Biochemist: The target is an N-acetyltransferase from Chloroflexota: MDSEQIEVKNNPEKNRFEVILGDQIAMVQYMIAGKNIVFTHTEVPPEFEGKGIAGKMARVALDFAKDEGYRVQALCPFIAAYVRRHPEYQTITWGY

The starting nanobody, numbered sequentially along its chain, is: EVQLVESGGGLVQAGGSLRLSCVASGINANLNSVAWYRQPPGNERDWVATILNDRTYYADSVKGRFTVSRDNAKNTLYLQMNSLEPEDTATYYCWDLQRDIWGQGTLVTVSS

A model of the two together, with the target as the first chain:
């Protein structure tokens, strides 16, 4: 499945970005504190690996933070590594 | 109006322990969303630990050795640092995420 056809949804009731395919879910969990969005952990089922889903979720989540004017704390390793590799998000992320 | 002041830093031998304090002062000061960061000499600030609404999170490099806690009655955030290593040498800062304010920092030096 092409990652461009995968829909990443923000579920604000559960404070997570998610991709649901069948009975499987991948997610990026967050919390909001003032002007900060804090990404706390990421879960990707093995069935989703190698399909670009985790990368797309990171991009959608970080674009959301940029568009809403949040500063980012990347506490989960996946988002932290993504920001390290993608300089365009470093300007909104603490530690840079 | 809210101010954060860190204390408890100092010189300690490798394998030793220190307890840092961060005291919040000001009207309606609370420490519900707060973090510890550290800046090693000549380097960028690194995340250490965070409390968010009673949940705690730790950087991999300190997990199992450091414990963050707070005493709401004293508006004080603590960082208990055990099994200290020379690479833990840094200025340690507390940060109120809600108010976006930082303390002035306290220096921890770990000698081998």
């Amino acid at each position: 499945m092409d990652s461009e056809q995968i829909e990443v949804k923000n579920n604000p009731e559960k404070n997570r970005f998610e991709v649901i395919l069948g009975d499987q879910i991948a997610m990026v969990q967050y919390m909001i504190a003032g002007k900060n969005i804090v990404f706390t952990h990421t879960e990707v089922p093995p069935e989703f690996e190698g399909k670009g889903i985790a990368g797309k979720m990171a991009r959608v989540a970080l674009d959301f933070a940029k568009d809403e004017g949040y500063r980012v704390q990347a506490l989960c390793p996946f988002i932290a590594a993504y920001v390290r590799r993608h300089p365009e998000y470093q300007t909104i992320t603490w530690g840079y | 109006e809210v101010q954060l002041v860190e204390s408890g830093g100092g010189l300690v031998q490798a394998g030793g322990s220190l307890r840092l304090s961060c005291v919040a002062s000001g009207i309606n000061a609370n420490l519900n969303s707060v973090a510890w960061y550290r800046q090693p000499p000549g380097n960028e600030r690194d995340w250490v630990a965070t409390i968010l609404n009673d949940r705690t999170y730790y950087a991999d490099s300190v997990k199992g050795r450091f414990t963050v806690s707070r005493d709401n009655a004293k508006n004080t955030l603590y960082l208990q640092m055990n099994s200290l290593e020379p690479e833990d040498t840094a200025t340690y800062y507390c940060w109120d995420l809600q108010r976006d304010i930082w303390g002035q920092g306290t220096l921890v030096t770990v000698s081998s």

Structural biologist: Every structure here is predicted, and every statement about binding is inferred from those structures rather than measured.

Biochemist: What does L52S do in the nanobody's CDR2?

Structural biologist: It gives a poorer predicted binder. Leu52 rests against the target's Met31 and Val38, and with serine the complex cannot be modelled reliably. A small polar side chain probably covers that hydrophobic patch badly.

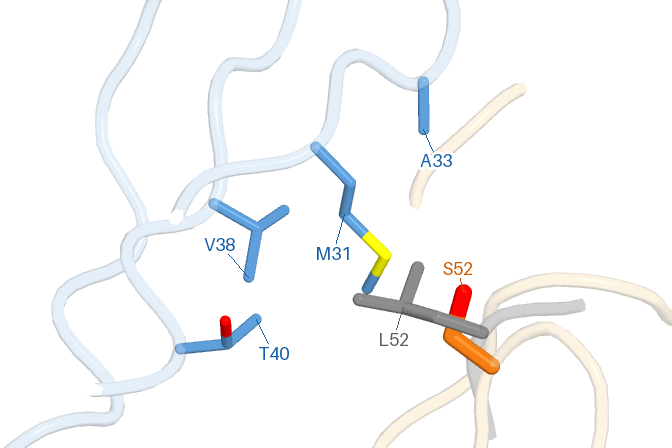
L52S near target Met31 and Val38, with the old side chain gray, the new one orange and target residues blue. Here and below, any dashes link polar atoms that lie close in one sampled model; the text goes by what most predictions agree on, which may be fewer bonds.

Biochemist: And L97Y, in CDR3?

Structural biologist: Predicted binding is essentially unchanged. Like leucine, tyrosine contacts the target's Gln73 and makes a backbone hydrogen bond to its Asn36. The ring also reaches target Val38, to no evident benefit, so leucine stays.

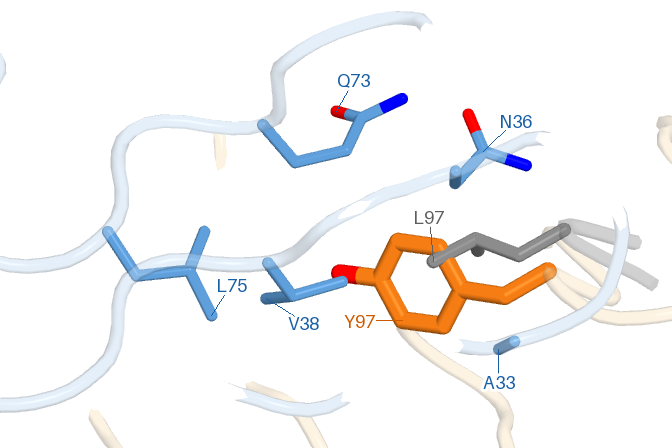
L97Y beside target Asn36, Val38 and Gln73.

Biochemist: What about proline there, L97P?

Structural biologist: That is computed to be unfavorable, and the binding mode becomes uncertain. Proline lacks an amide hydrogen and constrains the backbone, either of which could disturb the hydrogen bond to target Asn36.

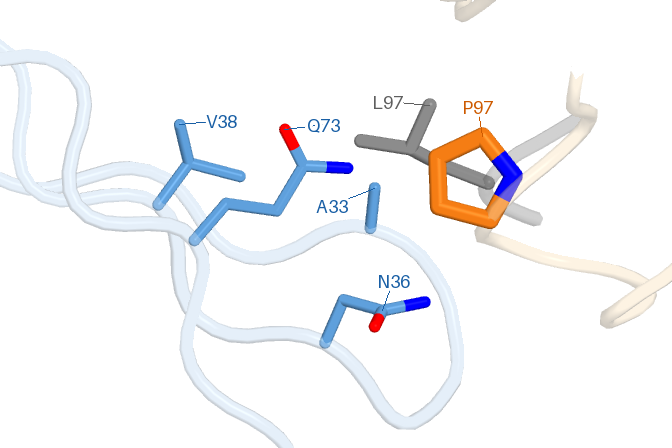
L97P overlaid on the earlier pose, near target Asn36 and Gln73.

Biochemist: How does N53D in CDR2 compare?

Structural biologist: It is about level by the score, and is not kept. Asn53 only grazes the target's Met31, so there may be little to lose, though the mutant's placement is doubtful.

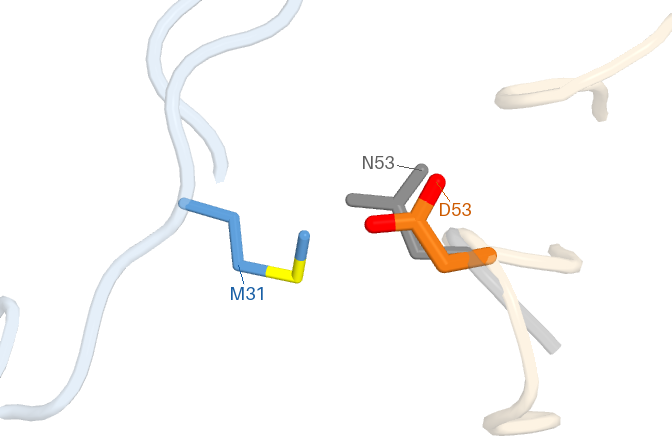
N53D beside target Met31.

Biochemist: Suppose we combine L52S+R55Y+D100G.

Structural biologist: We expect a weaker binder, with no dependable model of the complex. The nanobody's Arg55 has no consistent contact, while its Asp100 lies against target Trp94. L52S is unfavorable alone, so the other changes cannot be judged.

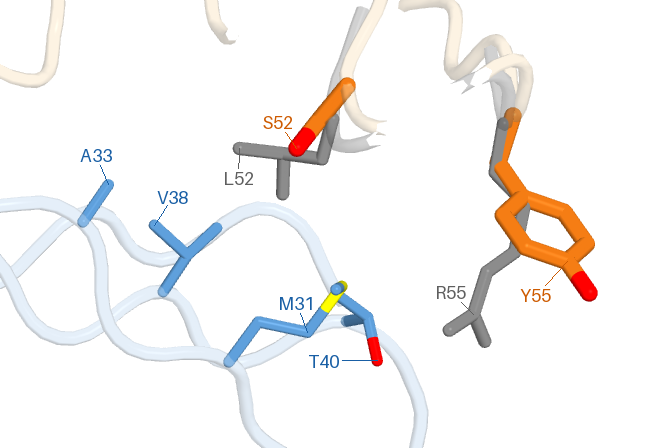
L52S and R55Y overlaid on the earlier pose, near target Met31 and Val38.

Biochemist: And L52R+L97Q+Q98E?

Structural biologist: Predicted binding is reduced, and the pose is unresolved. Both leucines give way to polar side chains, and Gln98, which skims target Ala33 and Gly34, becomes acidic. Lost hydrophobic contact is plausible, but no single change can be blamed.

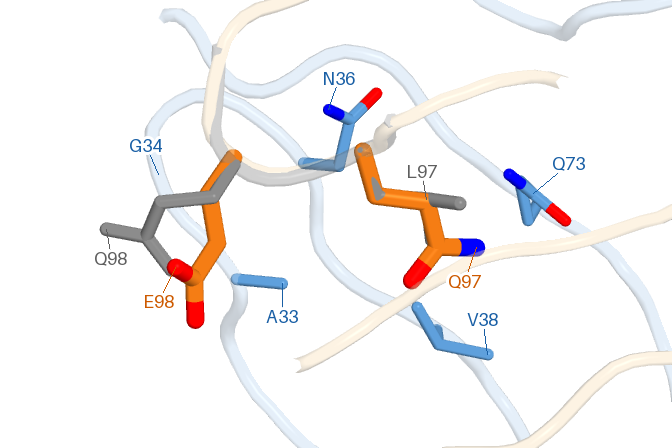
L97Q and Q98E overlaid on the earlier pose, near target Ala33, Gly34 and Asn36.

Biochemist: What happens with L52N+Y57D+W95Y?

Structural biologist: This mutant is inferior by the score and has no trustworthy pose. Besides Leu52, it replaces Tyr57, which covers target Thr40 and Leu75, and Trp95, which meets target Asn36, Gln73 and Trp94. Each replacement is more polar, and their effects cannot be separated.

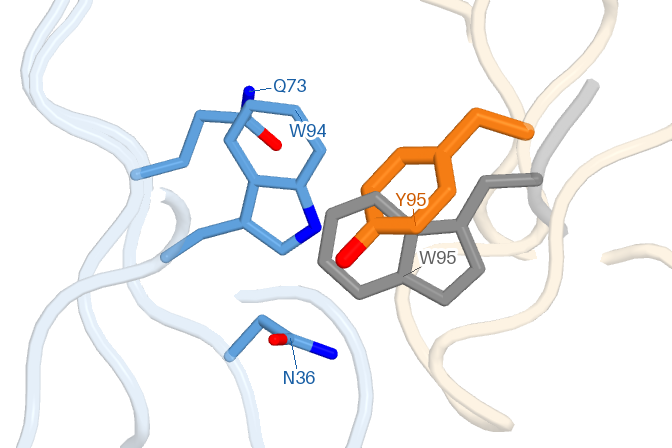
W95Y beside target Asn36, Gln73 and Trp94.

Biochemist: How about L52Q alone?

Structural biologist: It is a poorer predicted binder, again without a reliable placement. Glutamine is closer to leucine in size than serine is, suggesting that bulk alone does not satisfy the target's Met31 and Val38.

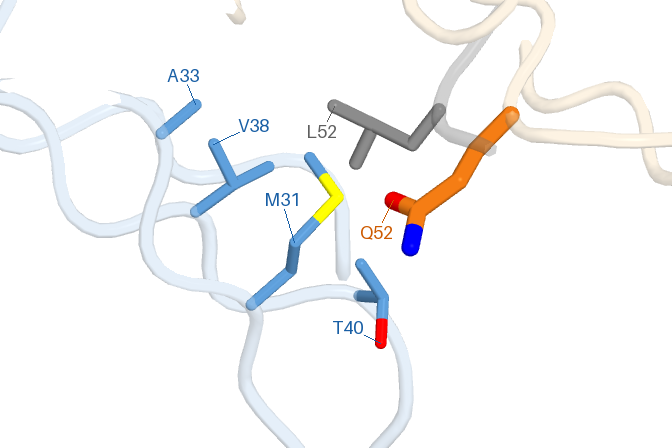
L52Q beside target Met31 and Val38.

Biochemist: What does L97F do?

Structural biologist: Predicted binding is greatly improved, making this the best design so far. Phenylalanine keeps the backbone bond to target Asn36 and the contact with Gln73, and now presses against Ala33 and Asn36 too. A nonpolar ring may fit especially well. Tyrosine's hydroxyl could offset that benefit, though the contacts do not establish it.

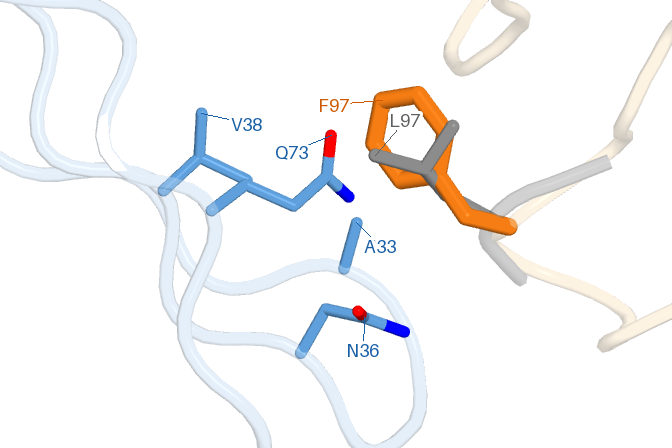
L97F beside target Ala33, Asn36 and Gln73.

Biochemist: With Phe97 carried forward, what about L52M?

Structural biologist: It is computed to be unfavorable. Methionine touches the same target residues as leucine, Met31 and Val38, so the contacts offer no explanation. Perhaps a flexible, unbranched chain fits less snugly.

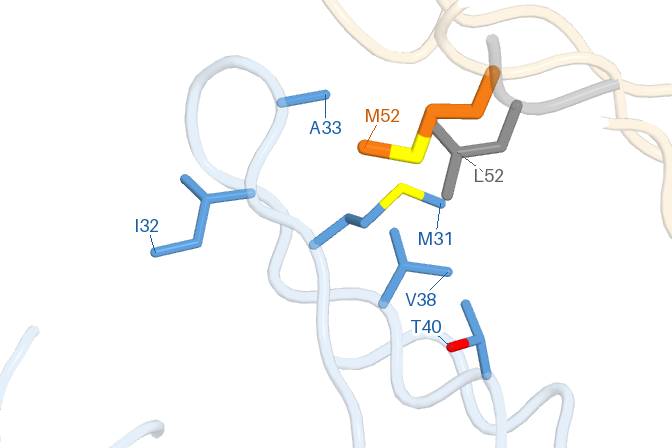
L52M beside target Met31 and Val38.

Biochemist: And A29S+S33D in CDR1, together with F97L?

Structural biologist: That is expected to be a much weaker binder, and its pose is uncertain. The nanobody's Ala29 has no stable contact, and its Ser33 just brushes target Ala33. Giving up Phe97 probably costs something, and the new charge might too.

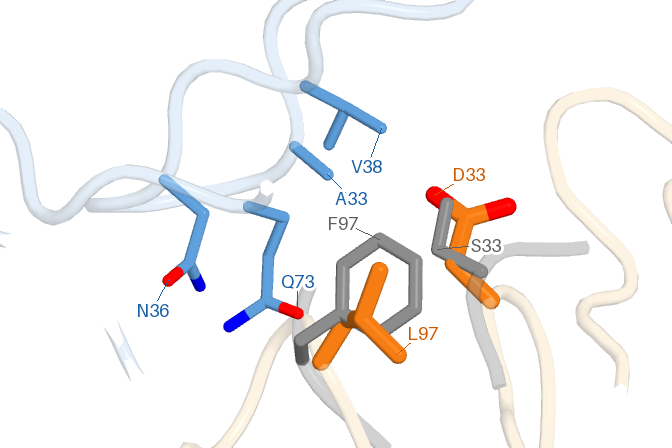
F97L and S33D near target Ala33, Asn36 and Gln73.

Biochemist: What comes of W95L in CDR3?

Structural biologist: Predicted binding is reduced. The smaller leucine keeps target Trp94 but no longer reaches Asn36 or Gln73, and the nanobody's Phe97 and Gln98 leave target Ala33. Its framework gains contacts, Tyr37 and Arg45 with target Gly95 and Asp46 in a salt bridge with target Arg84, but these apparently do not compensate.

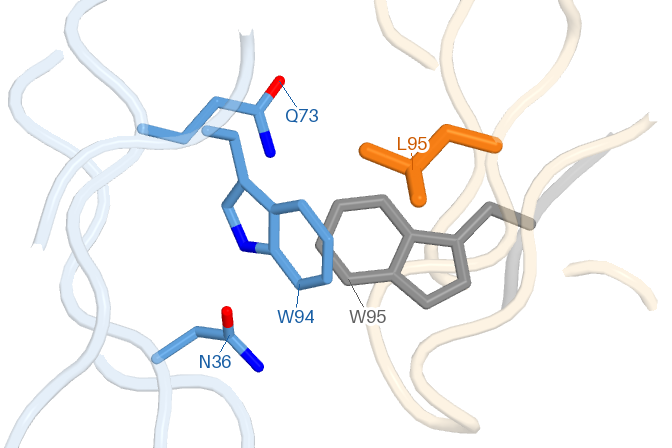
W95L beside target Asn36, Gln73 and Trp94.

Biochemist: And Y57D by itself, in CDR2?

Structural biologist: It is far inferior by the score, with no convincing pose. Aspartate removes the ring lying on target Thr40 and Leu75 and would put a charge beside that leucine, probably a poor match.

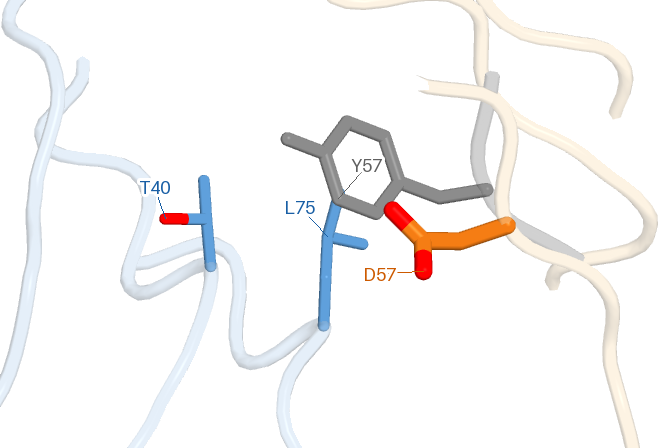
Y57D beside target Thr40 and Leu75.

Biochemist: How does L52V+Y57N+Q98L fare?

Structural biologist: Predicted binding is sharply reduced, and the arrangement is unclear. The changes affect contacts with target Met31 and Val38, Thr40 and Leu75, and Ala33, respectively. Given Y57D, I suspect the missing ring, but this mutant does not isolate it.

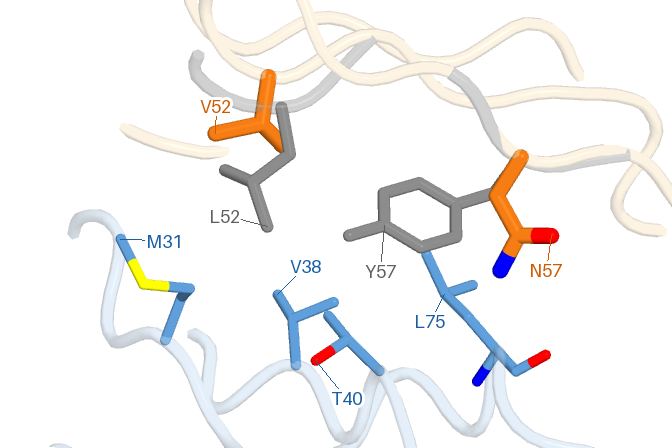
L52V and Y57N overlaid on the earlier pose, near target Met31, Val38, Thr40 and Leu75.

Biochemist: What about L52D+W95T+D100E?

Structural biologist: It is a far poorer predicted binder that cannot be placed with confidence. The nanobody's Asp100 has no regular contact in the best design so far. Likelier causes are the charge facing target Met31 and Val38 and the loss of the nanobody's large Trp95.

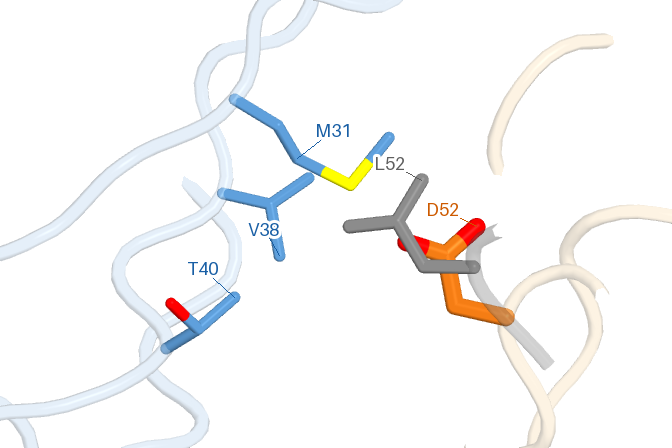
L52D beside target Met31, Val38 and Thr40.

Biochemist: And S33Q+Y57F+W95L?

Structural biologist: This is expected to be a much stronger binder, and it becomes the best design so far. Phe57 keeps target Thr40 and Leu75 and adds Met31, while Gln33 lightly touches target Ala33 and Asn36. Leu95 again retains only target Trp94, and Phe97 and Gln98 leave target Ala33. In the framework, Tyr37 gains target Gly95 and Glu44 forms a salt bridge with target Arg84.

Biochemist: How does that square with W95L alone?

Structural biologist: Its effect may depend on the other changes, or they may outweigh it. A less polar ring plausibly suits Met31 and Leu75, but the credit belongs to the combination, and all three carry forward.

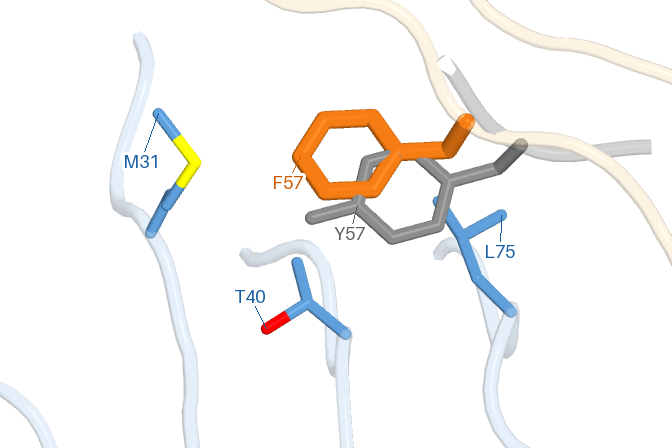
Y57F beside target Met31, Thr40 and Leu75.

Biochemist: What does F97L do in this background?

Structural biologist: It is computed to be unfavorable. Leucine still touches target Asn36, Gln73 and Trp94, but the backbone bond to Asn36 disappears, as does the nanobody's Thr50 contact with target Leu75. Its Gln33 and Tyr37 gain hydrogen bonds to target Asn36 and Gln73, respectively, and Leu52 reaches target Ala33. Even so, phenylalanine seems to seat the loop better, and it stays.

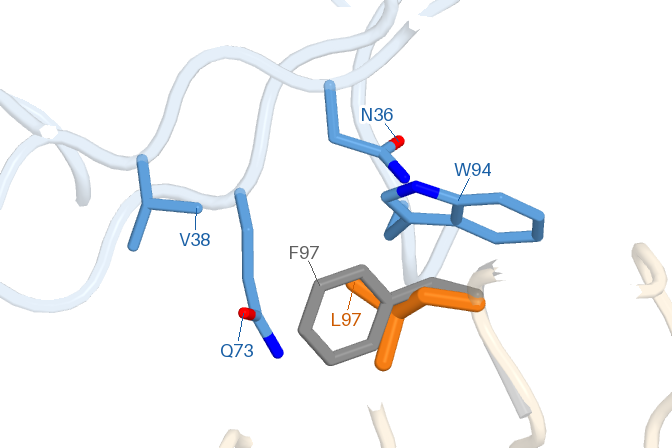
F97L beside target Asn36, Gln73 and Trp94.

Biochemist: And L52V alone?

Structural biologist: Predicted binding is about the same, so leucine is retained. The shorter valine keeps target Met31 but loses Val38, while the nanobody's Gln33 settles against target Ala33. A branched hydrophobic residue may be enough here.

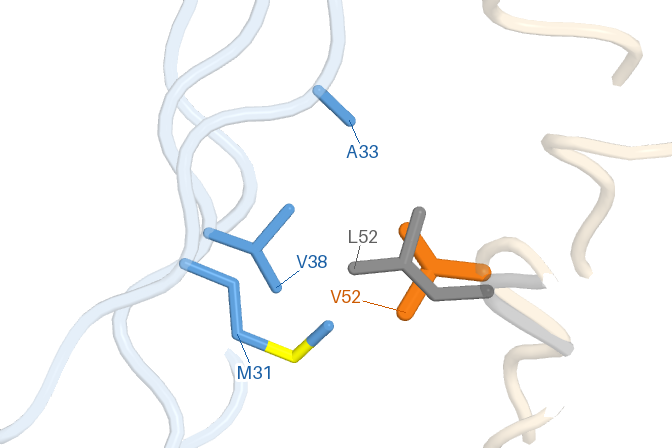
L52V beside target Met31, Ala33 and Val38.

Biochemist: Which design is best overall?

Structural biologist: The one carrying S33Q+Y57F+W95L+L97F, a far better predicted binder than the start, with a confidently modelled interface: EVQLVESGGGLVQAGGSLRLSCVASGINANLNQVAWYRQPPGNERDWVATILNDRTFYADSVKGRFTVSRDNAKNTLYLQMNSLEPEDTATYYCLDFQRDIWGQGTLVTVSS

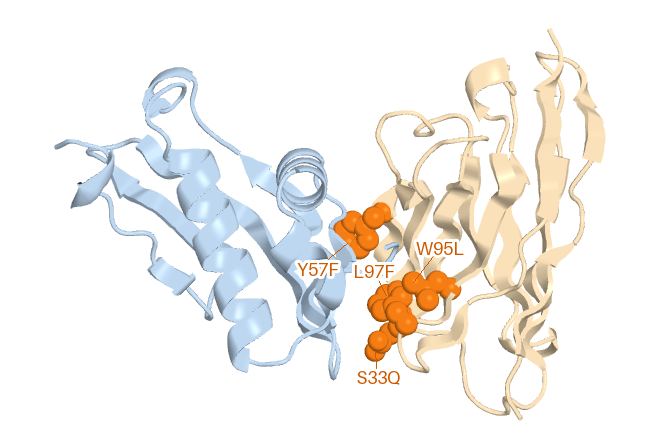
The final complex, with the target pale blue, the nanobody pale orange and the changed side chains as orange spheres.

Biochemist: So what does this target want from a binder?

Structural biologist: The predictions favor nonpolar cover for the target's Met31, Val38 and Thr40 on its strands and Leu75 in a loop. That means leucine at nanobody position 52, with valine tolerated in the final design, and an aromatic ring at 57, alongside Trp47 and Thr50. At 97 they favor phenylalanine, lying against target Asn36, Gln73 and Trp94 with its backbone bonded to Asn36.

The nanobody's Tyr37, Leu95, Asp100 and Trp102 also surround target Trp94, although leucine at 95 is favored only together with Gln33 and Phe57. Its acidic residues meet the target's basic ones, Glu44 and Asp46 with Arg84 and Asp100 with Lys35, though no single change tests those salt bridges. The predictions argue against polar residues or methionine at 52, aspartate at 57, and proline or a return to leucine at 97.